# Minibinder design against an ASCH domain-containing protein from the TACK group

Target sequence: MAGRKPLNFSKEYKQKILSGEKRSTIRLRTSLKLGEIVEVNVGGEKIGTAQIVKVERKRLEQLTDNDARQDGFRNVKELLRALRKHYGKLPRNAEVYILGFKFKAKGRRRKKG

Starting binder sequence: QPLPKVDFDSEEFRAFRRLLNALTLEAEAAGIELTDEVLEAIAERAYEKFPEFGPYSREEIAYFLDDYGPV

The two are predicted to dock like this:
């Protein structure tokens, strides 16, 4: 049975996701849709779930410092450096998807109130 | 089916994944739908360059394509 789709991250982003500093991810392709609940894995370990709250398509050149900050980077230069590290050189006309998400940790404390 | 046990941060796996990514981008640019058959063909091309990986199932290839070590 196809359960929830995964949303996978390199292990280096675990703390930024847990802290809420990283609230988006940038992918070259996605089948995820607005409102969808996904399983969040970091380095192959499930750490919780997330609801997709934004699906935005941009050309790589249109990424901004605001996009970078939501993604957990200081600015677009650092974001682009990380993209190149993980993906290598991308076509000039590449489009990317910005997936904004609200993360819920597995077994995290219940909300008071 | 369980997730594949690979070190996503290894240089070898990153190179393999970059090739998978490049082949899917090429197919998408040509208007080719990424069906199971197309994904298998893409995987076969990647194995030629990286014979230490695979064979992987369709589900595992899809998983690798979704997990680009996101930023």
């Amino acid at each position: 049975m196809a359960g929830r789709k995964p949303l996978n991250f390199s292990k280096e982003y675990k703390q930024k996701i847990l802290s809420g500093e990283k609230r988006s991810t940038i992918r070259l392709r996605t089948s995820l849709k607005l409102g969808e609940i996904v399983e969040v894995n970091v380095g192959g370990e499930k750490i919780g779930t997330a609801q997709i709250v934004k699906v935005e398509r941009k050309r790589l050149e249109q990424l901004t410092d605001n996009d970078a900050r939501q993604d957990g980077f200081r600015n677009v230069k650092e974001l682009l450096r990380a993209l190149r590290k993980h993906y290598g050189k991308l076509p000039r006309n590449a489009e990317v998807y910005i997936l904004g998400f609200k993360f819920k940790a597995k077994g995290r404390r219940r909300k008071k109130g | 089916q369980p997730l594949p046990k690979v070190d996503f941060d290894s240089e070898e796996f990153r190179a393999f994944r970059r090739l998978l990514n490049a082949l899917t981008l090429e197919a998408e640019a040509a208007g080719i739908e990424l069906t199971d058959e197309v994904l298998e063909a893409i995987a076969e091309r990647a194995y030629e360059k990286f014979p230490e990986f695979g064979p992987y199932s369709r589900e595992e290839i899809a998983y690798f394509l979704d997990d680009y070590g996101p930023v």

The structures described here, like every gain, loss or lack of effect, are computed estimates rather than measurements.

Round 1. R18S+D67H reduced predicted binding. In the starting design, the first reference, binder R18 hydrogen-bonded to the backbone of target K85 and lay against Y87 and G88, while binder D67 touched target N8. Serine is probably too short to replace the arginine, but the variant could not be placed reliably, and neither mutation can be singled out.

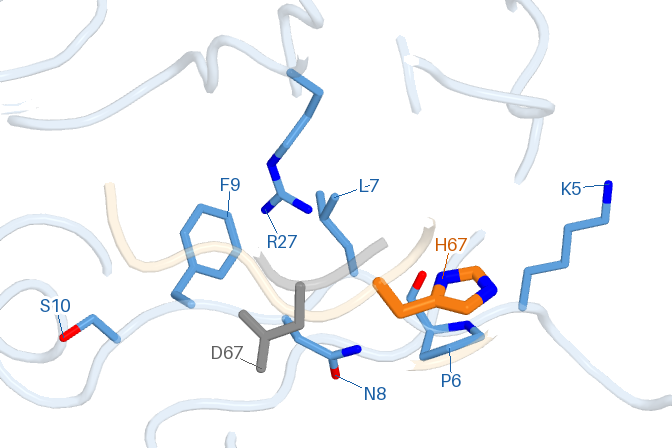
D67H, with the variant laid onto the earlier pose, showing the old side chain in gray, the new one in orange and target K5 to S10 and R27 in blue. Dashes in these pictures mark polar contacts in a single prediction; the discussion ignores those that don't recur across predictions.

Round 2. D66W left predicted binding about the same and was not kept. In the binder's third helix, D66 had only grazed target R27 and R29, whereas tryptophan rested against R29. Binder P70 also moved from target F9 to Y87, so contacts seem to have been traded with little net gain.

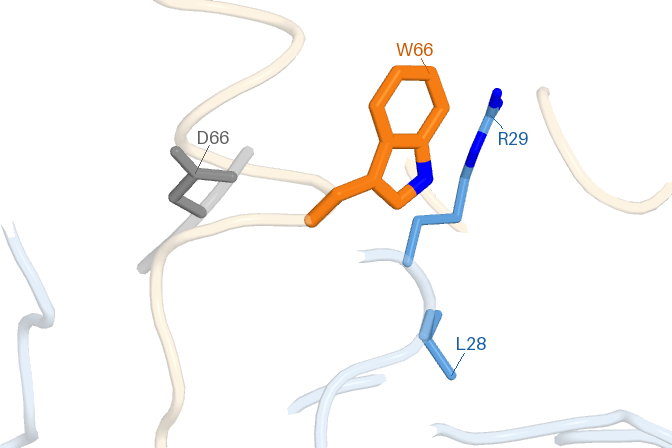
D66W beside target L28 and R29.

Round 3. The calculation disfavored R14E. Binder R14, in the first helix, lay against target K85 despite their shared positive charge, so glutamate might seem a better partner. The variant had no dependable binding pose, however, and the contacts do not explain the loss.

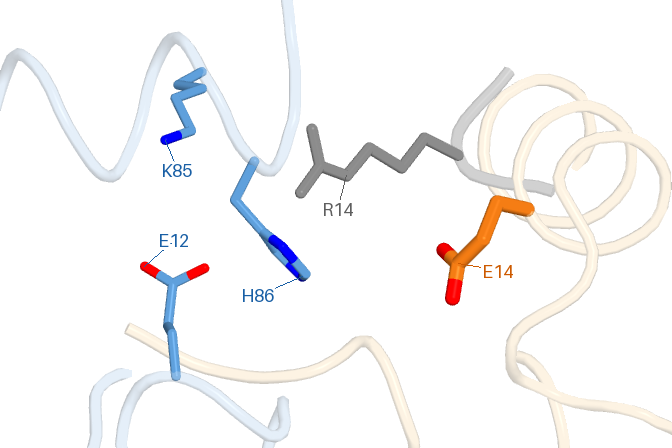
R14E with target E12, K85 and H86.

Round 4. N21D+D66G+D67T+V71I was predicted to destabilize the complex. Binder N21 and D66 had made only marginal contact and D67 touched target N8, while the terminal V71 sat among target F73, L79, A82, L83 and H86. The model settled on no clear arrangement for the variant, leaving the cause open.

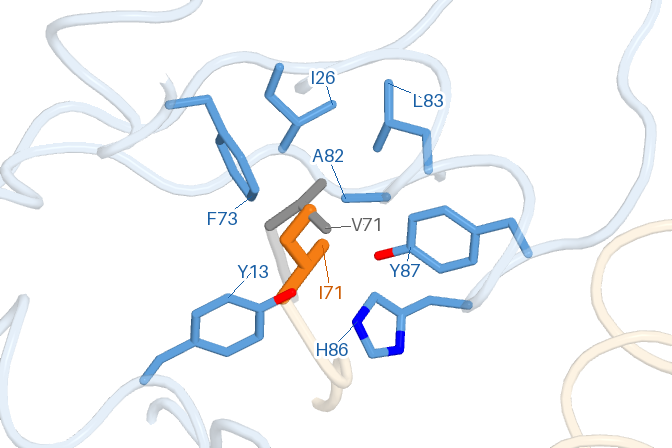
V71I among target Y13, I26, F73, A82, L83, H86 and Y87.

Round 5. Predicted binding also fell with F8R+N21Q+Y63F+V71W, whose placement was again uncertain. Binder F8 had touched target G43, and Y63 had touched target N8. Tryptophan may be too bulky for the largely hydrophobic pocket that held V71, though it was not tested alone.

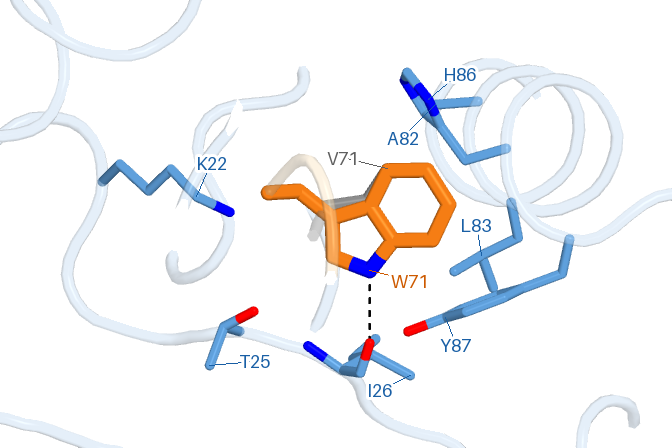
V71W with target K22, T25, I26, A82, L83, H86 and Y87.

Round 6. F8Y+D66E+P70L+V71I improved predicted binding and became the reference. Binder P70 had touched only target F9; leucine lay along N8, F9 and S10 and formed a main-chain hydrogen bond with S10. Unlike proline, leucine has a backbone NH to donate, which may suit this stretch. Binder I71 added target Y13 and Y87 to its pocket contacts while leaving L79. The longer binder E66 reached target T30 and hydrogen-bonded to S31, whereas binder Y8 had no consistent partner. The gain belongs to the set as a whole.

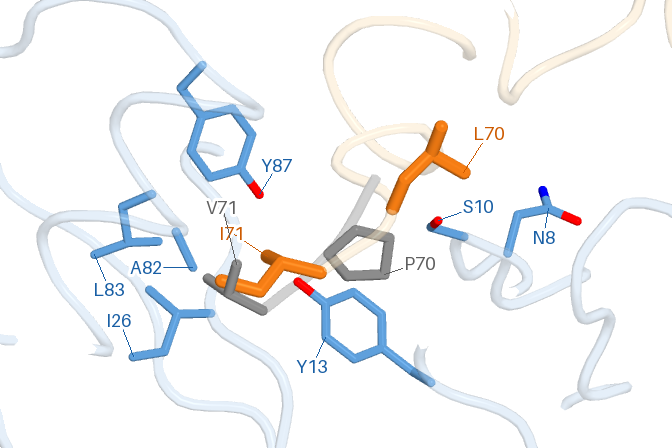
V71I+P70L with target N8, S10, Y13, I26, A82, L83 and Y87.

Round 7. D9Y+E66H was disfavored by the calculation. Binder D9 had hydrogen-bonded to target S10 and the K11 backbone, while tyrosine turned toward the backbone of F9, G43 and G44. Binder H66 bonded to target R29 and T30 in place of S31. The new contacts apparently did not make up for those of the acidic residues, whose charge may suit this lysine- and arginine-rich target.

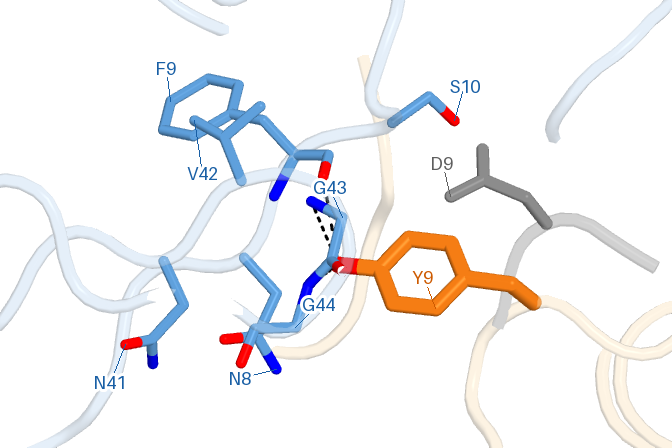
D9Y near target N8 to S10 and N41 to G44.

Round 8. With N21F+Y63I, predicted binding was essentially unchanged, and the reference stayed. Binder N21 had touched target L28 and hydrogen-bonded to the Y87 backbone; phenylalanine gave up that bond but lay against both residues. Binder I63 lost the contact Y63 had made with target P6. A gain and a loss may have cancelled, or both mutations may have mattered little.

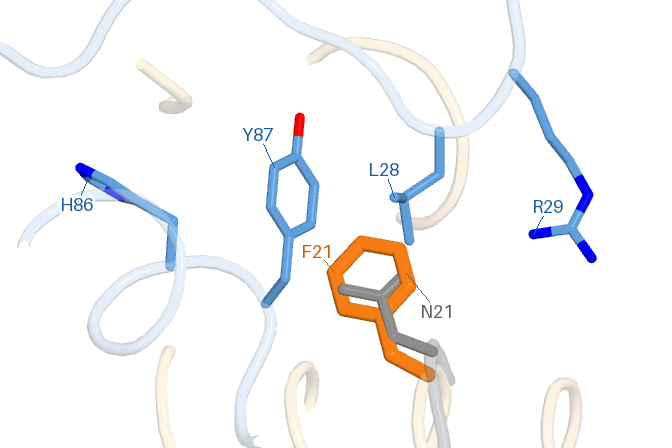
N21F with target L28, R29, H86 and Y87.

Round 9. R18I+L65E+E66Y+L70H sharply reduced predicted binding. Binder I18 lost the arginine's hydrogen bond to the target K85 backbone, and binder Y66 touched target T30 but lost the bonds to S31. Binder H70 kept the contacts with target N8 to S10, and binder position 65 remained peripheral. The missing hydrogen bonds are a plausible cause, although no mutation was isolated.

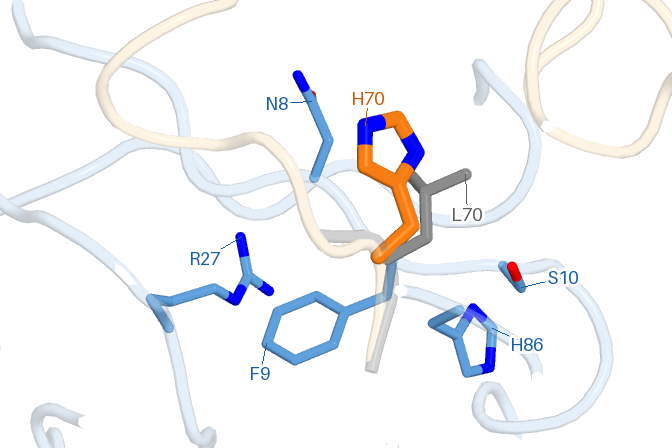
L70H with target N8, F9, S10, R27 and H86.

Round 10. The calculation strongly disfavored L25F+E66R+Y68R+L70F. The mutations replaced binder residues facing target K89 to P91 (L25), T30 and S31 (E66), and N8 or its neighbors (Y68 and L70). Adding arginines near a basic surface may have been costly, but no trustworthy pose emerged to support this.

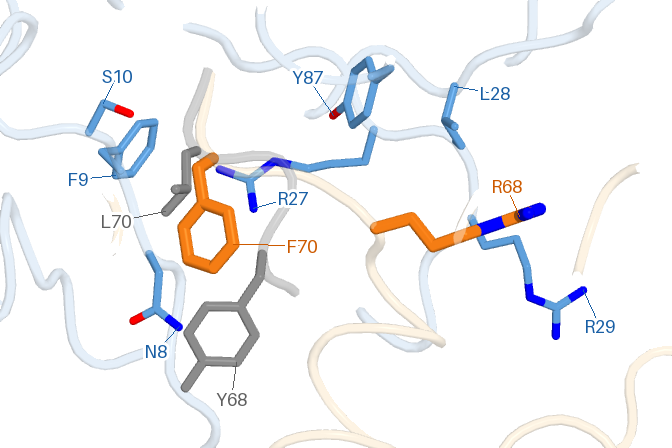
L70F+Y68R with target N8 to S10, R27 to R29 and Y87.

Round 11. L25D+D67L was predicted to destabilize the complex greatly. Binder L25 had only brushed target K89, L90 and P91, while binder D67 touched target P6 and bonded to R27 through its backbone. Aspartate is a poor helix former and may have unsettled the binder's first helix. This remains a guess, since the variant's position on the target was unresolved.

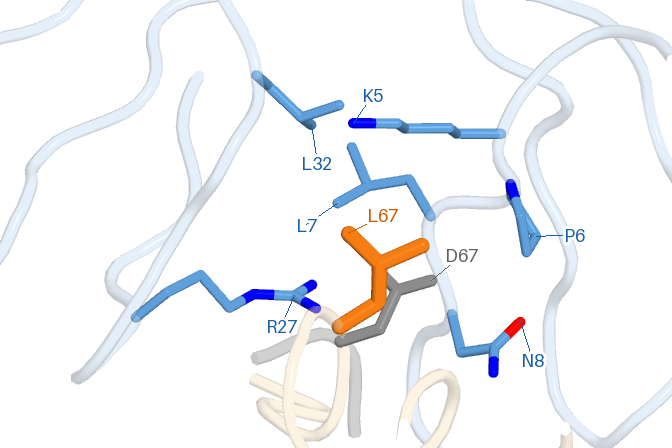
D67L with target K5 to N8, R27 and L32.

Round 12. Predicted binding improved greatly with D67F+L70M, which became the reference. Binder F67 kept the contact with target P6, extended to K5 and gained backbone hydrogen bonding to N8. Binder M70 covered target N8 to S10 as leucine had, but its main chain now paired with N8 as well as S10. The ring against proline and the lysine's hydrocarbon chain, together with flexible methionine, may have let the backbones align better. Their separate contributions are unknown.

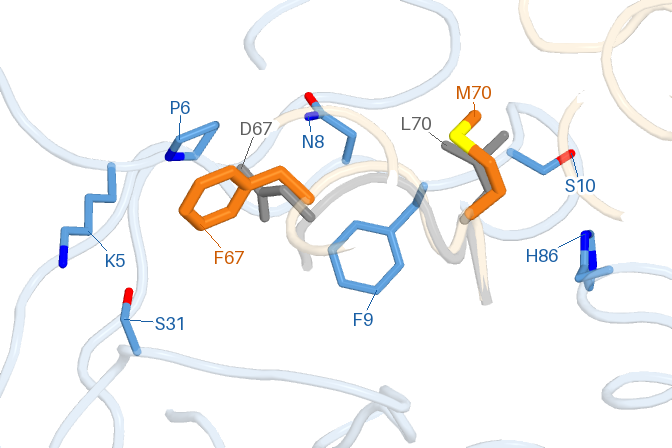
L70M+D67F with target K5, P6, N8, F9, S10, S31 and H86.

Round 13. N21Y was favored by the calculation and became the reference. Binder N21 had touched target L28 and hydrogen-bonded to the Y87 backbone; tyrosine rested against both residues without that bond. An aromatic ring probably covers this nonpolar patch better. Phenylalanine had made the same contacts without a net gain in round 8, but it came with Y63I and on an earlier reference, so the hydroxyl cannot be credited.

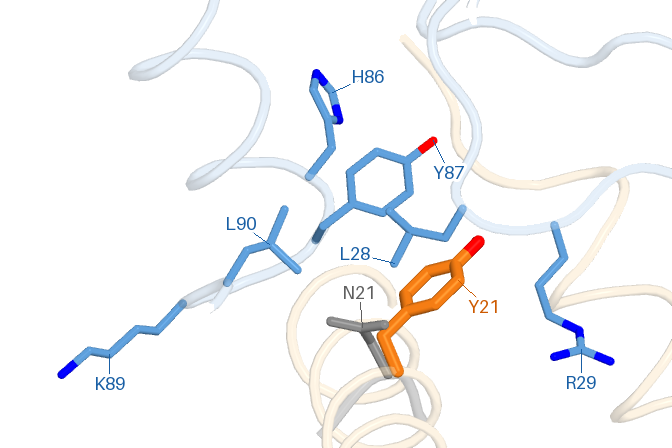
N21Y with target L28, R29, H86, Y87, K89 and L90.

Round 14. R14F+M70G caused a large drop in predicted binding. Binder F14 lay against target K85 and H86, removing the arginine's like-charge pairing with K85. Binder G70 lost methionine's packing and backbone pairing along target N8 to S10, bonding to Y87 instead. The adjacent binder I71 also lost its backbone bonds to target T25 and R27, suggesting that the tail had shifted.

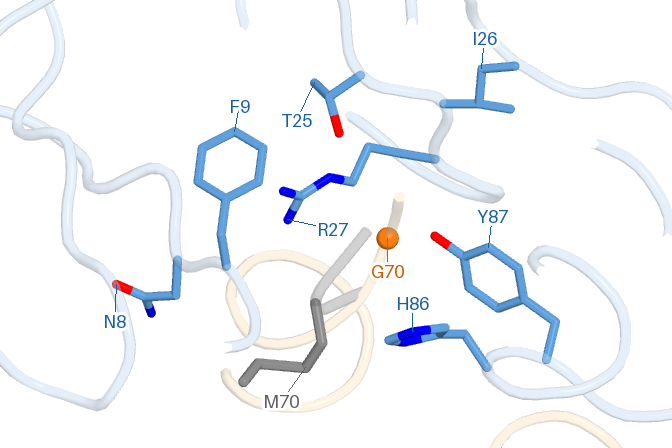
M70G with target N8, F9, T25 to R27, H86 and Y87.

Round 15. M70G alone was strongly disfavored, so it could by itself account for the previous loss. Binder G70 again left target N8 to S10, this time bonding to H86, and binder I71 lost its bond to target R27. Glycine has no side chain to pack and loosens the backbone, which probably explains why the pairing did not hold.

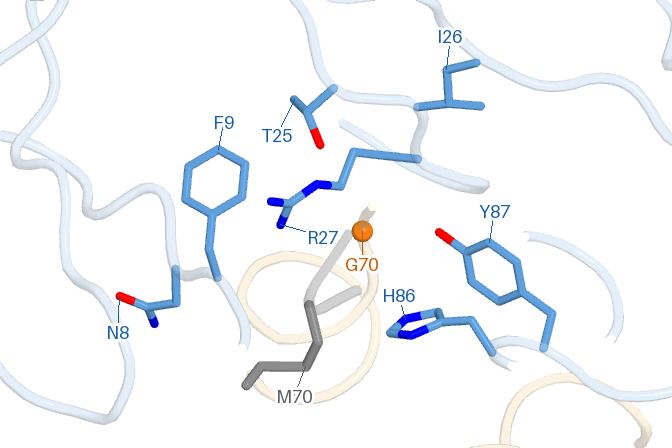
M70G alone, with target N8, F9, T25 to R27, H86 and Y87.

Round 16. Predicted binding was greatly reduced by E28R. Binder E28, in the first helix, had formed a salt bridge with target R29. Arginine instead hydrogen-bonded to the backbone of target L28 and E95 and touched A94, while binder R14 and R17 lost their contacts with target K85 and H86. Reversing the charge probably removed an anchor and displaced the helix.

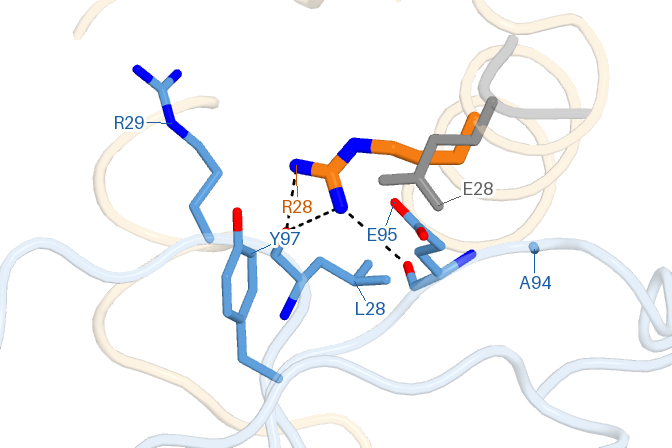
E28R, with the old binder laid onto the new pose, near target L28, R29, A94, E95 and Y97.

Round 17. R14F alone had no appreciable effect on predicted binding and was not kept. Phenylalanine touched target K85 and H86 without the arginine's like charge, but binder R17 lost its bond to the H86 backbone, perhaps offsetting any benefit. Together with round 3, this suggests that binder position 14 needs no positive charge, although glutamate was poorly tolerated.

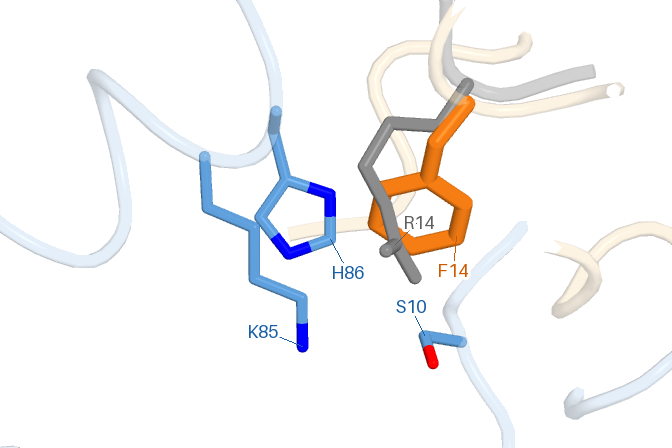
R14F with target S10, K85 and H86.

The best design was the reference from round 13, carrying F8Y+N21Y+D66E+D67F+P70M+V71I. Its interface was modelled with confidence, and its predicted binding was far better than that of the start.

Final binder sequence: QPLPKVDYDSEEFRAFRRLLYALTLEAEAAGIELTDEVLEAIAERAYEKFPEFGPYSREEIAYFLEFYGMI

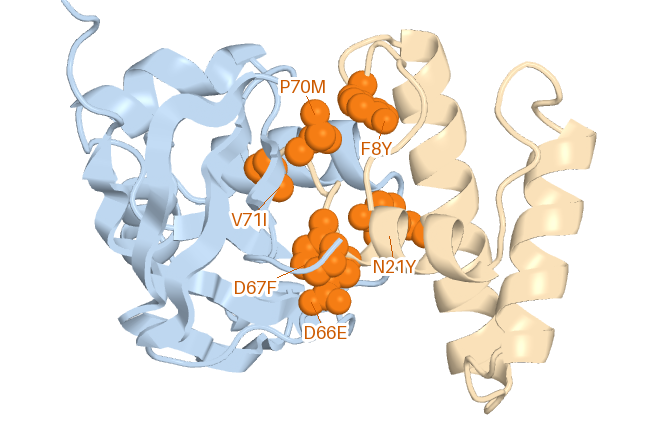
The final complex, with the target in pale blue, the binder in pale orange and the side chains that differ from the start as orange spheres.

The predictions favor a binder whose C-terminal segment pairs its backbone with target N8 to S10 and ends in the pocket formed by target Y13, F73, A82, L83, H86 and Y87. The best combination had an aromatic ring at binder 67 against target K5 and P6, a flexible hydrophobic side chain at 70 and a branched aliphatic one at 71, although these residues were introduced in groups. On the first helix, the calculations favor tyrosine at 21 against target L28 and Y87, and an acid at 28 opposite target R29.

Binder D9, R18 and E66 supplied hydrogen bonds to target S10 and K11, K85, and S31, respectively, and appear worth retaining, though the evidence comes mostly from combined mutations. The clearest things to avoid, according to the predictions, are glycine at binder 70, arginine at 28 and glutamate at 14.